# Designing a minibinder for an SseB domain protein

The target is an SseB protein N-terminal domain-containing protein from Propionibacteriaceae, possibly just one domain of it. Its site combines strands near the C-terminus with neighbouring helices and loops.

Target sequence: MTAHHDHLLGDTNHEFAEDDGSAPDGLRDLMAAAGTGDQRAYLDAVVELCLSRLLVPIVSSGENLHPEGPDPDRHAEMSAVLLQQADGAKAMLAFTGVDALAAWNPKARPIPATLDRVAEAAVMSGAGTLLIDLQGPVPMALEEPLLTNLGRGRRLVRLEDGFGWLATRDEEAGENGAEPGHHHHDHDHEHH

Starting minibinder, 82 residues: MIRISLVLPKNLKAKDAKLKEDDDGNRYLVIEFEDGKELKIGKHKKEKENGFLVPAIKSAKSLSIVVENENGEEQYFRVELE

Computed backbone of the complex, before any changes:
């Protein structure tokens, strides 16, 4: 039975059923503190971004058309919107809320995504920078090597005396057929 | 099998890892450190809604936890889903 609010089910709603497009509470305050140049404040904002939904822009013009494919738009494939910076480096755009998106391009439509998906798209598109809210209200940039870590599904976590990276991965893929639980794979750390 | 890797600052070591349930039956992972402090993954409401690691914790039958530090030391834990 689906509850009256789809968000209560953890069911497949279409991603973010409760999402009214506003910036996550408290995120922009942390992003502002990150802008002061304090490294700990910057990493605190990244931790919060890992727990936040970002908006990726869709622009309905030719950026959705791939010259080689039959019609990639039918597969819901999204093209990253990239800006070329002054030195030729590429930056991907993302936004914390629909207000920030509209400030950049009022015709763009938002696609909600988690930070790891956005970072993955940035890296795959050759962008070394993810620019968040570039037209305000609180701009913030994420750069390499942070983007590669995030794009591989690693989440920054706050520890009491520092930060750590948390990730999942499937160990079984193609390495060997043995799983640790089946053959008592002896990893030296647990027994010693 | 799903492996969770946690990379720590140097000299911090994990003591234990456990899978727990909240009052709503949702599972979350707890890493306990040698200094008695804890890291909880999947406990926070934002994590349940937007955290990109929470589905793996909820769906896996077992989890292998690898904790590394910056000195390259690795610790392994295995958590079974009941």
């Amino acid at each position: 039975m689906t509850a009256h609010h789809d968000h209560l089910l953890g069911d497949t709603n279409h991603e973010f059923a409760e999402d009214d497009g506003s910036a996550p509470d408290g995120l922009r305050d942390l992003m502002a503190a990150a802008g002061t140049g304090d490294q700990r404040a910057y990493l605190d904002a990244v931790v919060e971004l890992c727990l936040s939904r970002l908006l990726v822009p869709i622009v309905s013009s030719g950026e959705n058309l791939h010259p080689e494919g039959p019609d990639p738009d039918r597969h819901a494939e999204m093209s990253a919107v990239l800006l070329q910076q002054a030195d030729g480096a590429k930056a991907m755009l993302a936004f914390t809320g629909v207000d920030a998106l509209a400030a950049w391009n009022p015709k763009a439509r938002p696609i909600p995504a988690t930070l790891d998906r956005v970072a993955e798209a940035a890296v795959m598109s050759g962008a070394g920078t993810l620019l968040i809210d570039l037209q305000g209200p609180v701009p913030m940039a994420l750069e390499e090597p942070l983007l590669t870590n995030l794009g591989r599904g690693r989440r920054l976590v706050r520890l009491e005396d520092g930060f750590g990276w948390l990730a999942t991965r499937d160990e079984e893929a193609g390495e060997n057929g043995a799983e640790p639980g089946h053959h008592h794979h002896d990893h030296d750390h647990e027994h010693h | 099998m799903i492996r969770i890797s946690l990379v720590l600052p140097k000299n911090l070591k994990a003591k234990d890892a456990k899978l727990k349930e909240d009052d709503d039956g949702n599972r979350y992972l707890v890493i306990e450190f040698e200094d008695g402090k804890e890291l909880k993954i999947g406990k926070h409401k934002k994590e349940k809604e937007n955290g990109f690691l929470v589905p793996a914790i909820k769906s896996a039958k077992s989890l292998s936890i690898v904790v590394e530090n910056e000195n390259g030391e690795e610790q392994y834990f295995r958590v079974e889903l009941e």

The binder's first strand pairs with target residues W165 to R169, while its helix lies near the target's L51 and R155. All structures and outcomes here come from prediction, and none is a laboratory measurement.

## The strands and the helix

What happens when Y76N shrinks a residue in the binder's sixth strand that has no lasting contact with the target? The edit is predicted to impair binding. The complex no longer has a reliable arrangement, which the contacts do not explain.

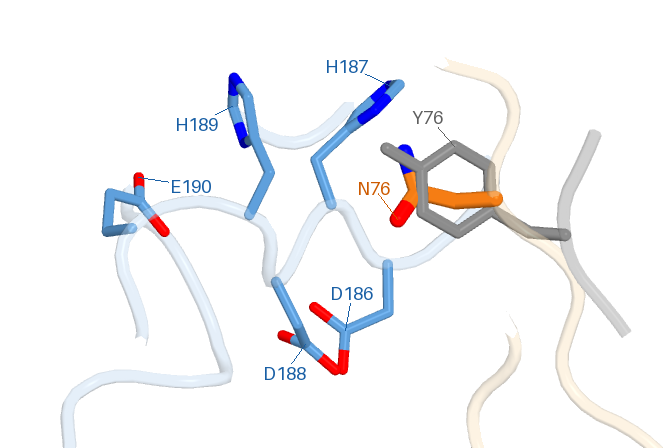
Y76N near target residues D186 to E190, with the old side chain in gray, the new one in orange and the target's residues in blue. Each close-up shows one of several predicted models, with close polar atoms joined by dashes; the description keeps to bonds found in a majority of the models.

The binder's helical E47 rests against the target's L51 and R155, forming a salt bridge with the arginine. How does E47H fare? Predicted binding is impaired, and the binder's placement becomes uncertain. Histidine lacks the negative charge that presumably holds R155 in this design.

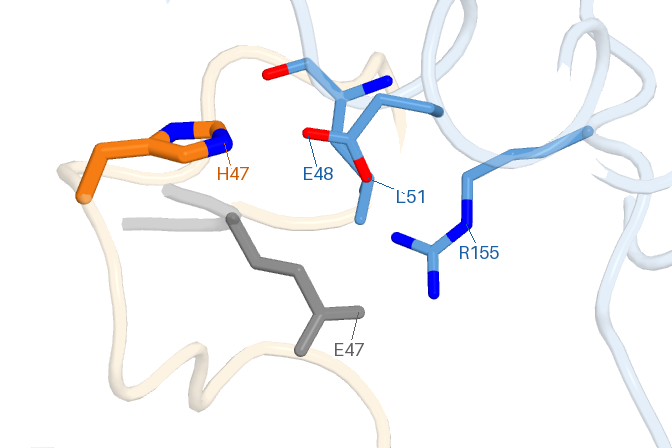
E47H overlaid on the earlier pose, with target E48, L51 and R155.

In the first strand, the binder's L6 leans on the target's L166. What does L6T do? It is predicted to impair binding, leaving no dependable pose. Threonine is shorter and more polar, and probably fits this hydrophobic spot less well than leucine.

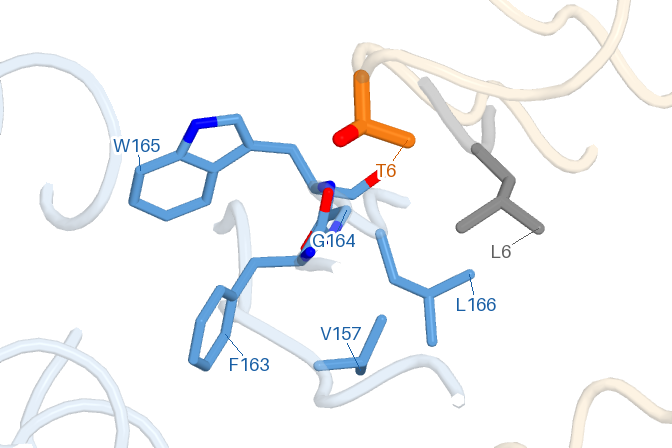
L6T overlaid on the earlier pose, with target V157 and F163 to L166.

Can E47Q, which keeps glutamate's shape, stand in against the target's L51 and R155? This edit too is predicted to impair binding, and the docking is unresolved. With size nearly unchanged, the missing charge is the likely cause.

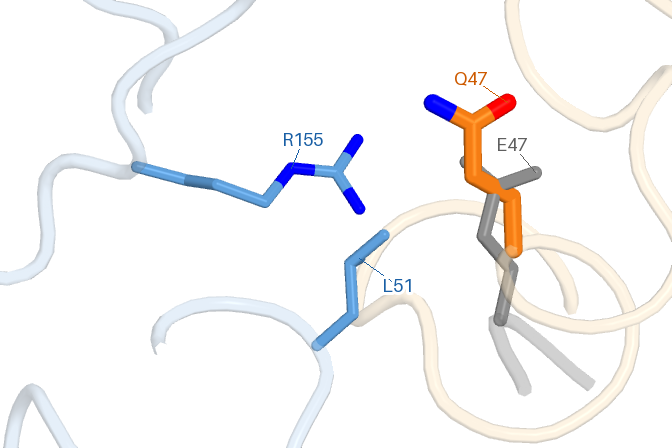
E47Q with target L51 and R155.

The binder's R3 makes a backbone hydrogen bond with the target's R169, whose positive charge is close to its own, and both touches and forms a salt bridge with E171. What follows from R3L? Binding is predicted to be impaired, with no convincing complex. Losing the attraction to E171 seems to cost more than relieving the repulsion gains.

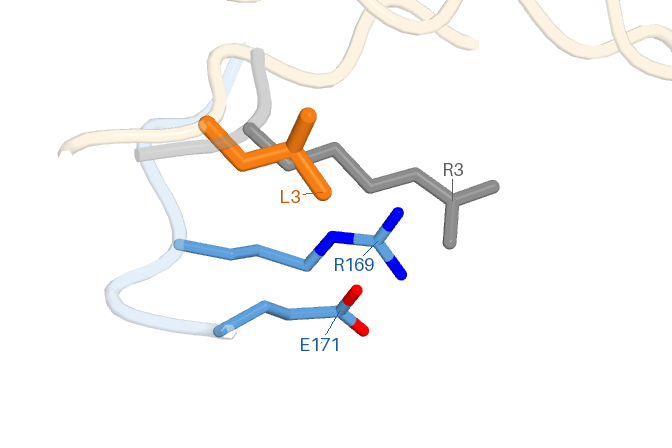
R3L with target R169 and E171.

What if R3Y, at that same position beside the target's R169 and E171, comes with I41M, replacing a fourth-strand isoleucine that touches the target's L166? Together they are predicted to impair binding, and the pose is uncertain. The lost positive charge would fit the R3L result, but neither edit can be blamed separately.

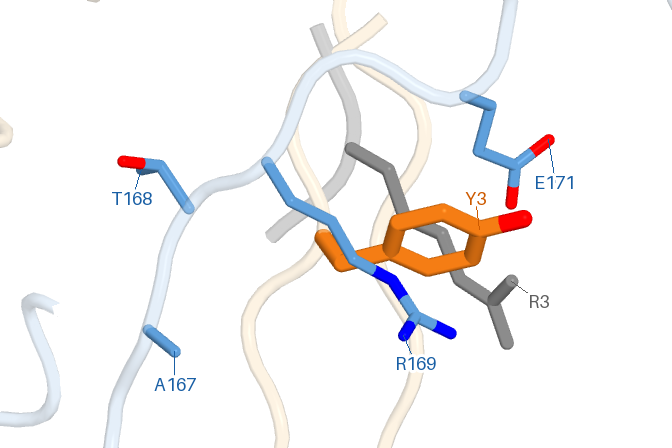
R3Y overlaid on the earlier pose, with target A167 to R169 and E171.

How does an aromatic ring, through E47F, compare with the glutamate beside the target's L51 and R155? The prediction is for impaired binding, without a settled pose. Histidine, glutamine and phenylalanine all remove the acid, suggesting that it matters in the starting design.

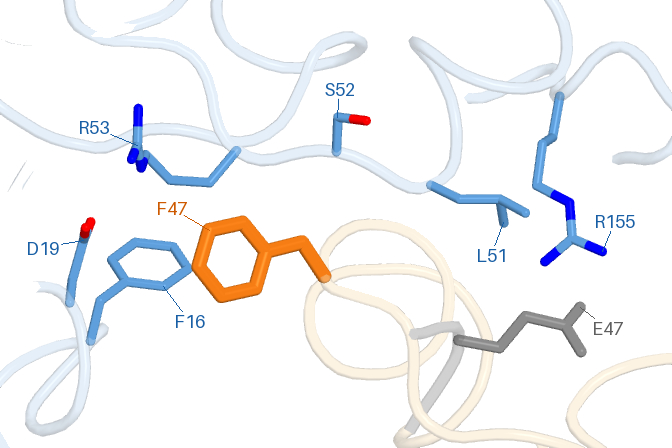
E47F overlaid on the earlier pose, with nearby target residues including L51 and R155.

The binder's R78, in the sixth strand, has no persistent target contact. Does R78M make a difference? Predicted binding is essentially unchanged, so the starting design stays. Methionine also remains off the interface. Elsewhere, the binder's K37 gains a salt bridge with the target's D161, while its R3, L39 and N50 each lose a packing contact.

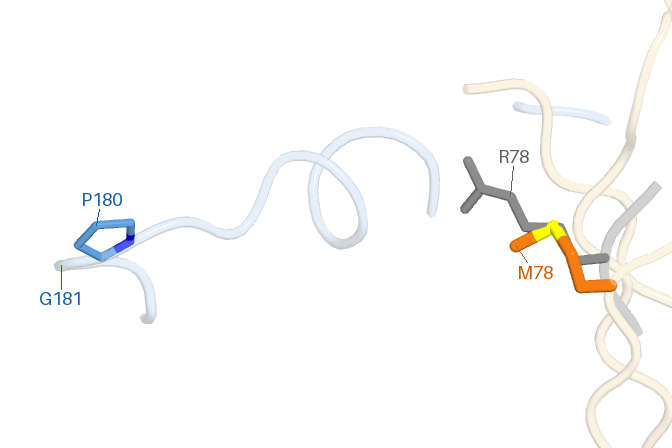
R78M with target P180 and G181.

What about L6W, which puts a much larger side chain where leucine meets the target's L166? It is predicted to impair binding, and the binder finds no clear position. Since a smaller residue also fares poorly, this spot may need a close fit.

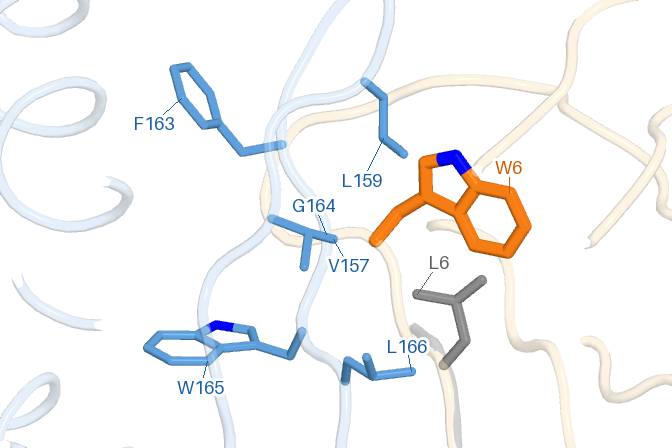
L6W overlaid on the earlier pose, with target residues including V157, L159 and L166.

## Around the helix and the paired strand

The binder's K48 sits in the helix without regularly touching the target. What comes of K48Y? It is predicted to improve binding greatly, and this becomes the best design so far.

The tyrosine makes no steady target contact either. The binder's K37 switches its salt bridge from the target's E160 to D161, and its P9 loses touch with the target's F163. These shifts do not explain the gain, though an effect on the binder's own fold is possible.

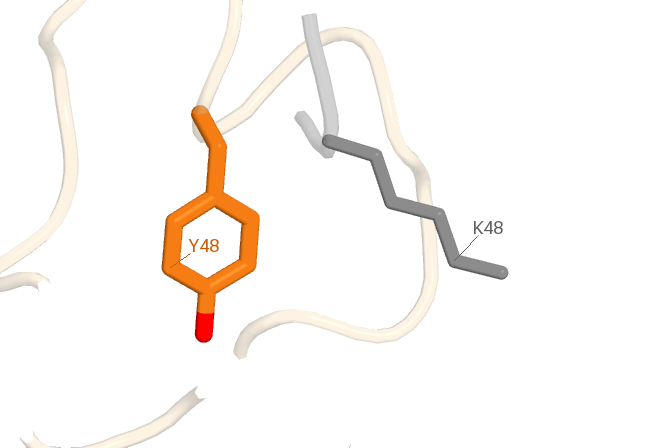
K48Y, with the old binder overlaid on the new pose and no target residue close enough to draw.

With Y48 carried forward, the binder's K46 forms a salt bridge with the target's E48 and lies against L51. How does K46I do? A large impairment of binding is predicted, with no trustworthy pose. Isoleucine could offer hydrophobic contact, but cannot supply the charge that E48 appears to favor.

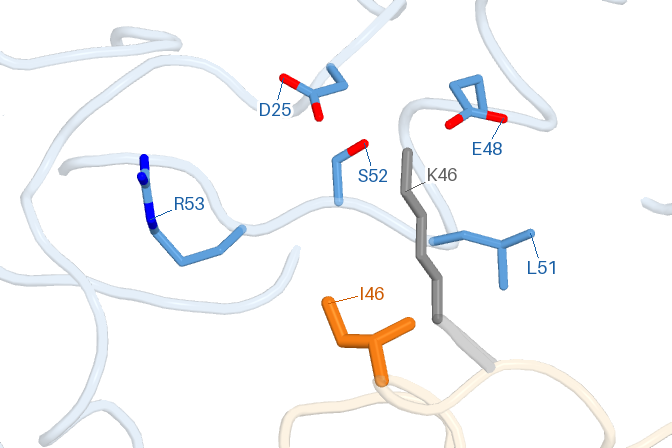
K46I with target D25, E48 and L51 to R53.

Further along the helix, the binder's E49 only grazes the target's E15. What is the effect of E49Q? It is predicted to impair binding sharply. Glutamine has no lasting target contact, and losing so faint an interaction hardly accounts for the result.

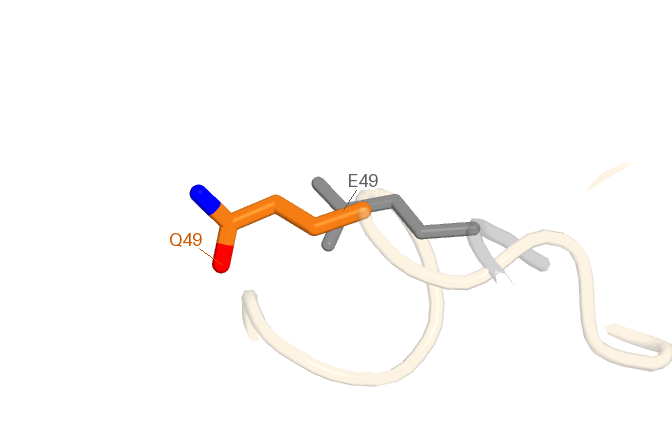
E49Q, with no target residue close enough to draw.

Back on the first strand, can L6Y take over leucine's contact with the target's L166? Binding is predicted to be severely impaired, and the arrangement is again unclear. Threonine, tryptophan and tyrosine together suggest a preference for a medium-sized aliphatic side chain.

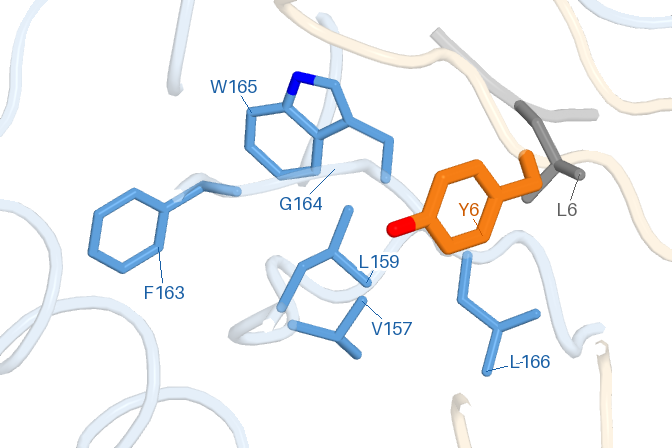
L6Y with target residues including V157, L159 and L166.

Next door, the binder's S5 hydrogen-bonds to the target's A167, backbone to backbone. What does S5K bring? It is predicted to impair binding heavily, leaving the docking in doubt. Lysine can make the same backbone bond, so its length or charge may be disturbing the strand pairing.

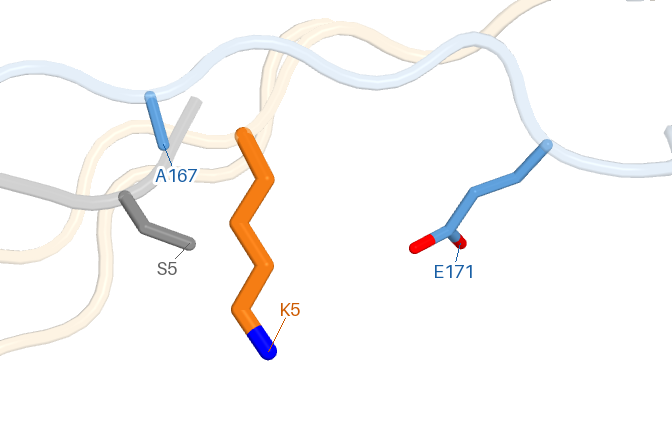
S5K overlaid on the earlier pose, with target A167 and E171.

## The face around the target's L159

In the best design so far, the binder's fourth-strand L39 touches the target's L159. What happens with L39F? The edit is predicted to improve binding and is kept alongside Y48.

Phenylalanine reaches both V157 and L159 on the target, probably covering this hydrophobic patch more fully. The binder's G51 gains a backbone hydrogen bond to the target's R155, and its F52 now meets the target's L51. The salt bridge between binder E47 and target R155 disappears, so it seems dispensable in this setting.

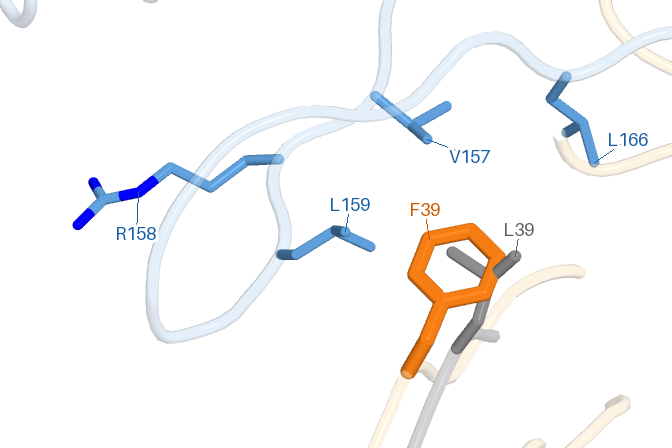
L39F with target V157, R158, L159 and L166.

Can F39M maintain that coverage of the target's V157 and L159? Predicted binding is greatly impaired, and no reliable pose emerges. Both methionine and leucine trail phenylalanine, which points to the value of a broad, rigid ring.

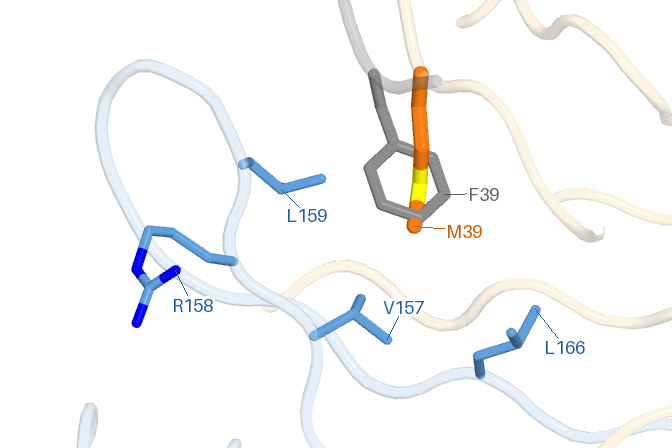
F39M with target V157, R158, L159 and L166.

The binder's V7 pairs with the backbone of the target's W165 and rests against that residue, while its loop residue L12 just brushes the target's L159. What do V7F and L12Y do together? They are predicted to improve binding, and both are kept.

The pose shifts. F7 retains the W165 contacts and adds the target's R154. Y12 lies against L159 and hydrogen-bonds to D161, including its backbone. The binder's I4 moves from the target's T168 to L166, F39 also reaches L166, and L8 meets L159. The binder's acidic D35 no longer sits near the target's D161, and its K37 stops packing there. Broader hydrophobic contact and new hydrogen bonds plausibly help, but the credit cannot be divided between the edits.

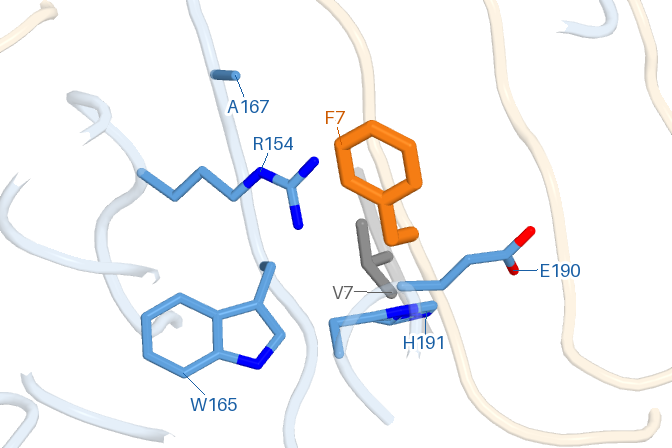
V7F with target R154, W165, A167, E190 and H191.

## What the target asks of a binder

The best design overall carries V7F, L12Y, L39F and K48Y. It is predicted to bind far better than the start, and its modelled interface is confident.

Final sequence: MIRISLFLPKNYKAKDAKLKEDDDGNRYLVIEFEDGKEFKIGKHKKEYENGFLVPAIKSAKSLSIVVENENGEEQYFRVELE

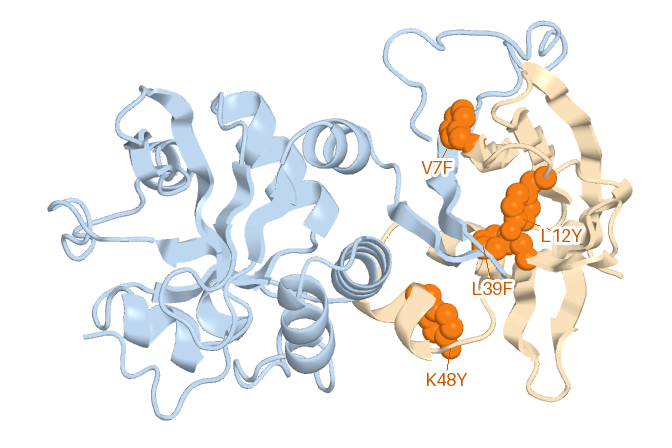
The final complex, with the target in pale blue, the binder in pale orange and the side chains that differ from the start as orange spheres.

The predictions favor a paired strand, with binder positions 1, 3, 5 and 7 bonding to the backbone of the target's E171, R169, A167 and W165. Beside it, hydrophobic side chains cover the target's V157, L159 and L166, notably leucine at binder position 6 and phenylalanine at 39, supported by I4, L8, I41 and L53. Aromatic residues at 7 and 12 are favored as a pair.

Around this core, the predictions favor positive charges at binder positions 3 and 46, facing the target's E171 and E48. They also prefer tyrosine at 48, glutamate at 49 and tyrosine at 76, for reasons the contacts leave open, and glutamate at 47 at least in the starting design. They argue against removing those charges, placing lysine at 5 or methionine at 39, and trading L6 for a small polar or bulky aromatic residue.